Student: The target is a bacterial FHA protein: MVLSKVVTTIGKPGVAVASITKRHQGHVLAHVEGPDRPLLNGTPMGESPVPLKHGDRITLAGTEMQFEQG

The starting nanobody, numbered sequentially along its chain, is: QVQLVESGGGPVEAGGSLRLSCAASGRTFDIEAMAWFRQAPGKEREFLSVLFGEIPLTSIADSVKGRFTMSRDPAKITVYLQMNGLKPEDTAVYYCAAYEPRDGDVVQPPNVEYDWGQGTQVTVSS

Co-folded model of the target and the binder:
Amino acid sequence: MVLSKVVTTIGKPGVAVASITKRHQGHVLAHVEGPDRPLLNGTPMGESPVPLKHGDRITLAGTEMQFEQG
Amino acid sequence: QVQLVESGGGPVEAGGSLRLSCAASGRTFDIEAMAWFRQAPGKEREFLSVLFGEIPLTSIADSVKGRFTMSRDPAKITVYLQMNGLKPEDTAVYYCAAYEPRDGDVVQPPNVEYDWGQGTQVTVSS
């Protein structure tokens, strides 16, 4: 089942699309496109990619997801 | 191609519990996410929960948070939906879904076109 993938793109085209990139030291969230910015822990993202931490909540196109990693 | 088979539905009394299973077979290596949805008569299909294969993201709909829990068997391409505290409002056909990326596709777990199972009926009596 497990496949190796460096970048996973999530969201809804035309609304809000984000990417999560696997890096050596963790995962990075970035806004890709759309008028609605992803919310990170309730705060709209800025222009720059941000590292994700265990327990972070990502809201994208009205759906809340939780990031859980050690 | 991916084939999804749901099981574990049936009649249950209000307050009871059920555990639904979804076994994936076929070309499962490309599955990036698996999800549960339900559809009550006369209503639109409702997103319940999603698990991703490659990244540690989870989601569960507010309407069932605290009562339903999605999990997977790490040794198999099988996901589960544990449903506790069932109410007559939970009566629906429950669908397993899998997302396989196609070239250039964006993964949209609650809003993407999934490959769907045939569904399993859950009927909660009062």

Tutor: Every structure and effect here is computed rather than measured, with outcomes resting on how a predicted interface scores.

Student: What does the first trial, I55→S + S59→N in the binder's CDR2, do?

Tutor: It is expected to reduce affinity. In the start, our reference, I55 rests against target T8 and I20, while S59 touches target M65 and hydrogen-bonds to the E64 backbone. The variant has no reliable pose, so lost hydrophobic contact is only a possible cause.

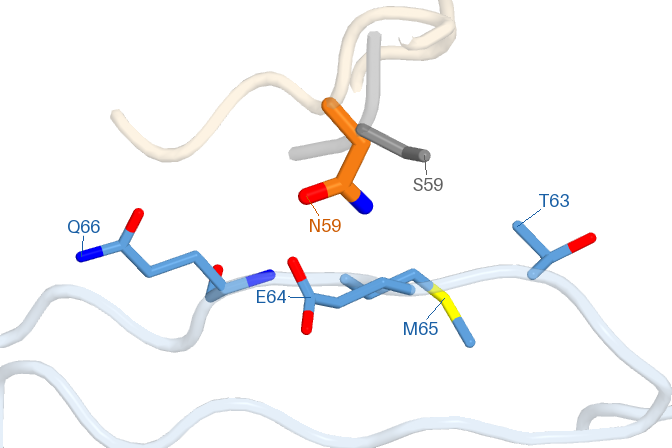
S59→N overlaid on the earlier pose, with the old side chain gray, the new one orange and target T63 to Q66 blue. Here and below, any dashes link polar atoms that lie close in one sampled model; the text follows the consensus of the predictions, so the two can differ.

Student: What about F52→L + L57→A in the same loop?

Tutor: The calculation disfavors it. Binder F52 normally meets target I10, and L57 sits against target I20, M65 and F67. Smaller side chains probably cover this nonpolar surface less well, though the variant's placement is uncertain.

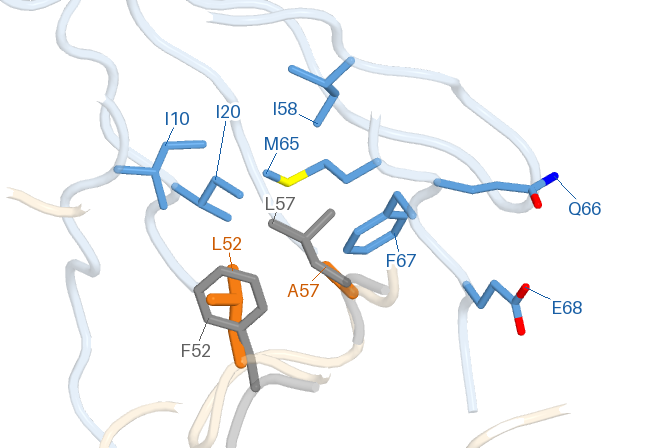
F52→L + L57→A near target I10, I20, M65 and F67.

Student: And F52→E + I55→F?

Tutor: This pair is inferior by the score. No dependable pose emerges, but a charge beside target I10 could be costly, as could a bulky ring beside target T8 and I20.

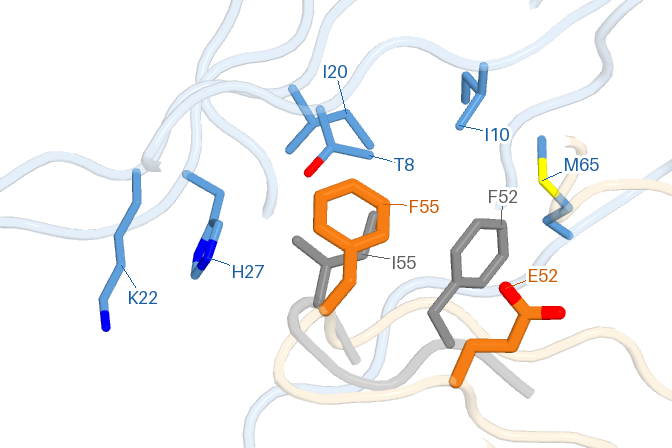
F52→E + I55→F near target T8, I10 and I20.

Student: How does Y99→R + P110→K in CDR3 fare?

Tutor: It is predicted to bind more tightly and becomes the reference. Neither residue at 99 touches the target consistently. K110 keeps proline's contact with target T63, and binder P109 now joins it. Removing a proline may let the loop settle differently, but neither substitution can be credited alone.

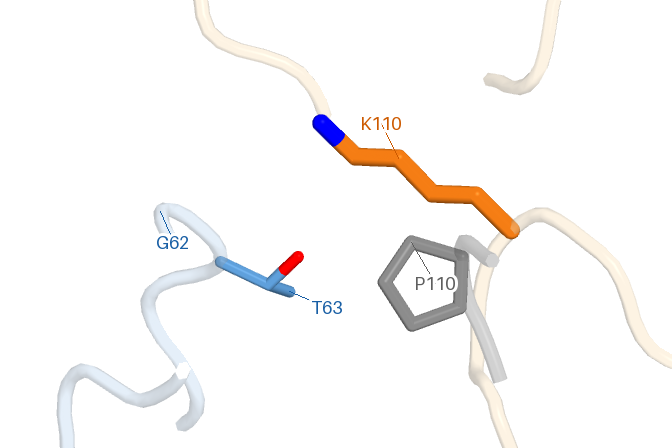
P110→K beside target G62 and T63.

Student: What happens with S59→R alone?

Tutor: The calculation strongly disfavors it, and cannot place the binder with confidence. Serine's small hydroxyl group reaches the backbone of target E64, and long, charged arginine probably cannot fit so close to that strand.

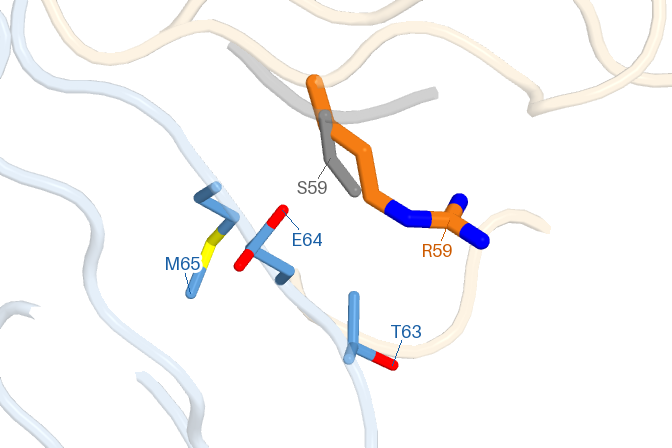
S59→R beside target T63, E64 and M65.

Student: And S59→T + V106→A?

Tutor: Weaker binding is predicted, with no trustworthy pose. V106 in CDR3 lies against target T9, I10, G11, P13 and V17, a patch alanine would probably underfill. Threonine keeps a hydroxyl at 59, but its extra methyl might crowd target M65.

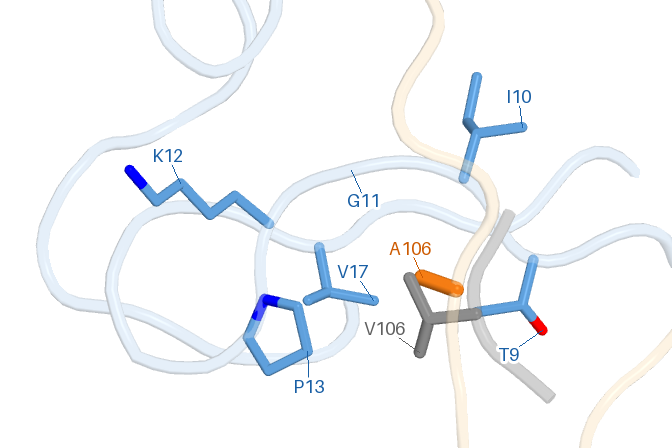
V106→A among target T9 to P13 and V17.

Student: What does Q108→D do in CDR3?

Tutor: It is expected to enhance affinity greatly, and is carried forward. Q108 leans on target P13, whereas D108 only grazes target G11 and K12. Binder F52 gains target T8, while P109 leaves target T63. The negative charge may suit the nearby lysine, but no salt bridge appears, and the contacts do not explain so large a gain.

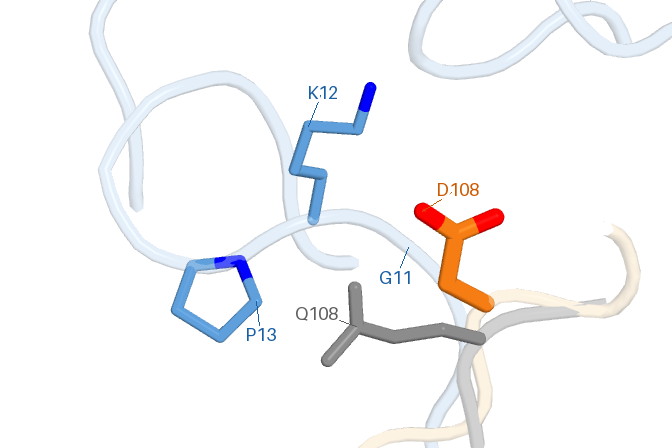
Q108→D beside target G11, K12 and P13.

Student: Back in CDR2, what about T58→R?

Tutor: It is inferior by the score. The backbone hydrogen bond to target Q66 persists, and arginine adds a salt bridge with target E68. The contacts leave the decline unexplained, though exposed salt bridges often fail to repay the cost of shedding water and immobilizing a long side chain.

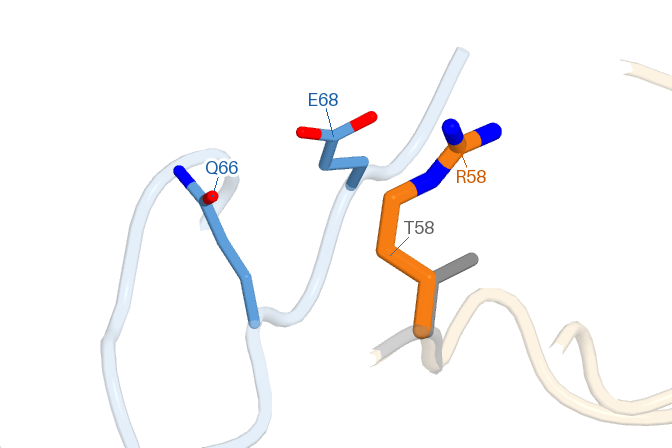
T58→R with target Q66 and E68.

Student: How does L57→I + K110→M compare?

Tutor: It is predicted to bind more weakly. I57 still meets target I20, M65 and F67, but M110 hardly reaches target T63, and a salt bridge gained between binder E32 and target K5 does not compensate. Either altered branching at 57 or the looser contact at 110 could be responsible.

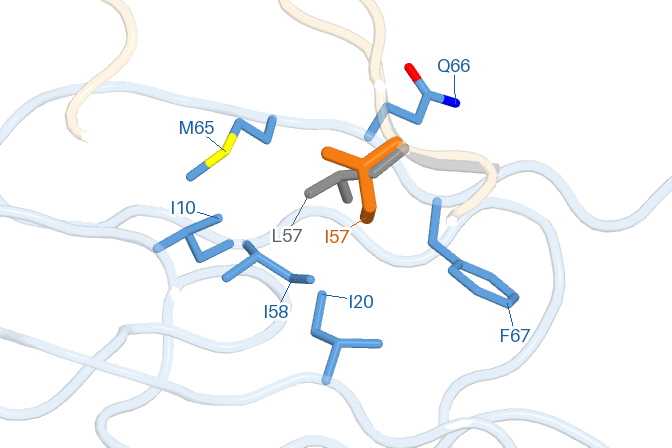
L57→I among target I20, M65 and F67.

Student: What comes of V106→Y?

Tutor: A large reduction in affinity is expected. Tyrosine picks up target K12 but loses T9 and V17, suggesting that the ring cannot sit where compact valine does. CDR2 contacts shift too: F52 trades target T8 for M65, and E54 meets target K5.

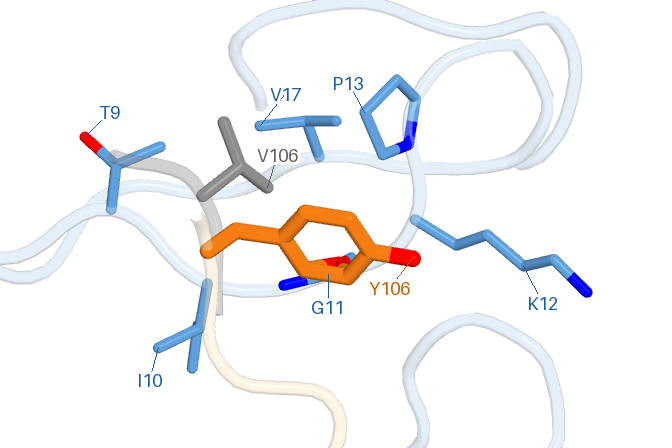
V106→Y among target T9 to P13 and V17.

Student: And V106→T + N111→A?

Tutor: The calculation disfavors the pair. Threonine keeps valine's contacts, but its hydroxyl may suit this largely nonpolar patch poorly. A111 also gives up a faint contact with target K12, so the cause is not isolated. Elsewhere, binder I55 loses target H27, while E32 pairs with target K5.

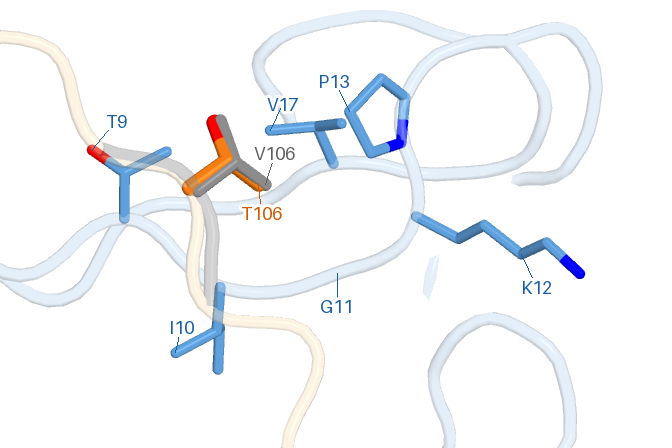
V106→T among target T9 to P13 and V17.

Student: What about G53→W + E54→S in CDR2?

Tutor: This is superior by the score and becomes the reference. G53 has no lasting contact, whereas tryptophan reaches target V2. E54 merely brushes target T8, K22 and H27, whereas serine sits against target K5 and hydrogen-bonds to its backbone. Both engage the target's N-terminal segment, so either or both may supply the gain.

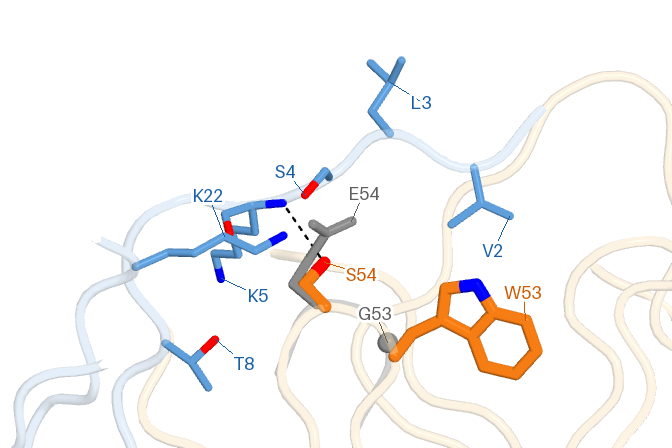
G53→W + E54→S near target V2 to K5, T8 and K22.

Student: How does E32→Y + D105→T turn out?

Tutor: It is expected to reduce affinity. In CDR1, Y32 exchanges the salt bridge with target K5 for contact with T8 and a hydrogen bond to the T9 backbone. CDR3 position 105 skims target T9 either way. Binder F52 loses target T8, V106 loses target T9, and V107 loses its backbone bond to T9, so tyrosine may be displacing its neighbors.

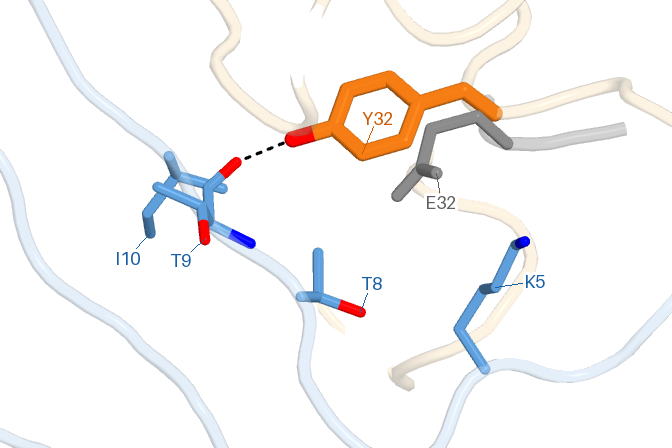
E32→Y near target K5, T8, T9 and I10.

Student: And L57→P + S59→R?

Tutor: It is far inferior by the score, and its pose is unresolved. S59→R is already strongly disfavored alone. Proline may additionally distort the backbone and sacrifice leucine's fit against target I20, M65 and F67.

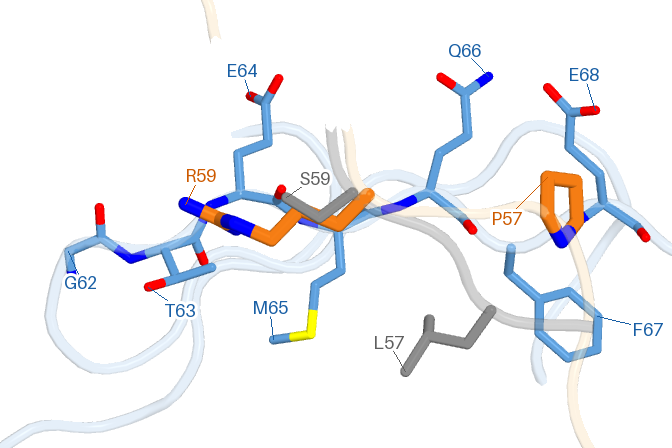
L57→P + S59→R overlaid on the earlier pose, beside target G62 to E68.

Student: What does D30→P + P56→D do?

Tutor: Much weaker binding is predicted. In CDR1, P30 still touches target L3 but loses the hydrogen bond to its backbone and the contact with target V2. D56 keeps the backbone bond to target E68 but drops proline's contacts with H27, F67 and Q69, plausibly because a carboxylate suits aromatic surfaces poorly. Binder K110 also leaves target T63.

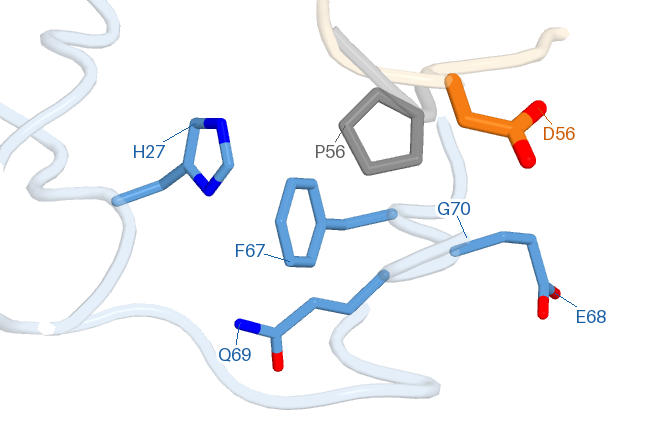
P56→D near target H27, F67, E68 and Q69.

Student: What about I55→Y + K110→H?

Tutor: It is strongly disfavored by the calculation. H110 retains target T63, and Y55 retains target T8 and I20 but loses H27. Binder P56 also loses H27, and F52 loses target T8 and I10. The larger ring at 55 may disturb CDR2, outweighing new contacts from binder P101 and V107 to target K5 and I10, respectively.

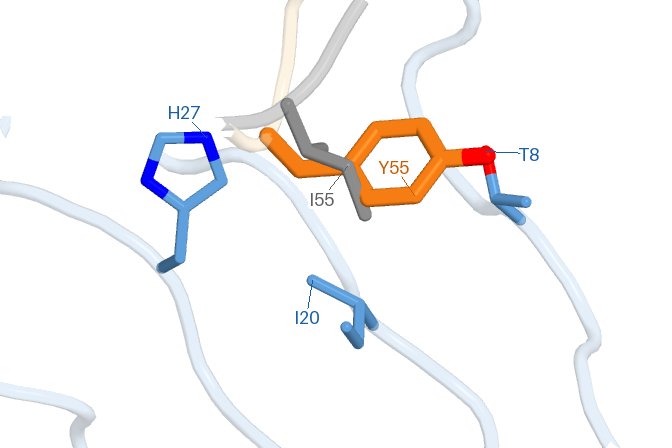
I55→Y near target T8, I20 and H27.

Student: And P56→T + S59→Y?

Tutor: This is expected to reduce affinity sharply. Like aspartate, T56 holds on to target E68 but loses H27, F67 and Q69. Y59 touches target T63 and M65 without serine's hydrogen bond to E64. Binder F52 loses target T8, and K110 loses target T63. Both substitutions could contribute.

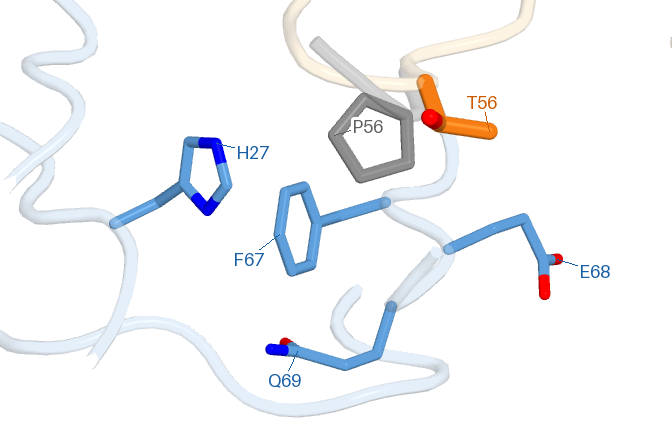
P56→T near target H27, F67, E68 and Q69.

Student: Which design is best overall?

Tutor: The one carrying G53→W + E54→S + Y99→R + Q108→D + P110→K, which has a confidently modelled interface and is predicted to bind far more tightly than the start: QVQLVESGGGPVEAGGSLRLSCAASGRTFDIEAMAWFRQAPGKEREFLSVLFWSIPLTSIADSVKGRFTMSRDPAKITVYLQMNGLKPEDTAVYYCAAREPRDGDVVDPKNVEYDWGQGTQVTVSS

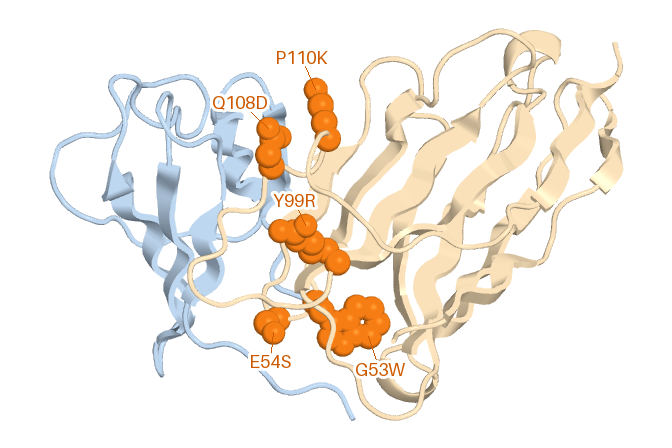
The final complex, with the target pale blue, the binder pale orange and side chains that differ from the start as orange spheres.

Student: So what does this target want from a binder?

Tutor: The predictions favor backbone pairing flanked by closely fitted nonpolar side chains. Binder P56 and T58 bond to the backbone of target E68 and Q66, and V107 to that of target T9 and G11. Around them, the preferred binder residues are aromatic F52, aliphatic I55 and L57, proline at 56, small, hydrogen-bonding S59 and compact V106.

At the edges, they favor aspartate at 108 near target K12, and W53 with S54 along the target's N-terminal segment, where binder D30 and E32 add polar contacts. K110, beside target T63, is favored together with R99.

They disfavor bulk at 59 or 106 and arginine at 58. Paired substitutions also argue, less directly, against rings at 55, replacing P56, or shrinking F52 and L57. New contacts count for little in these predictions when they displace the existing fit.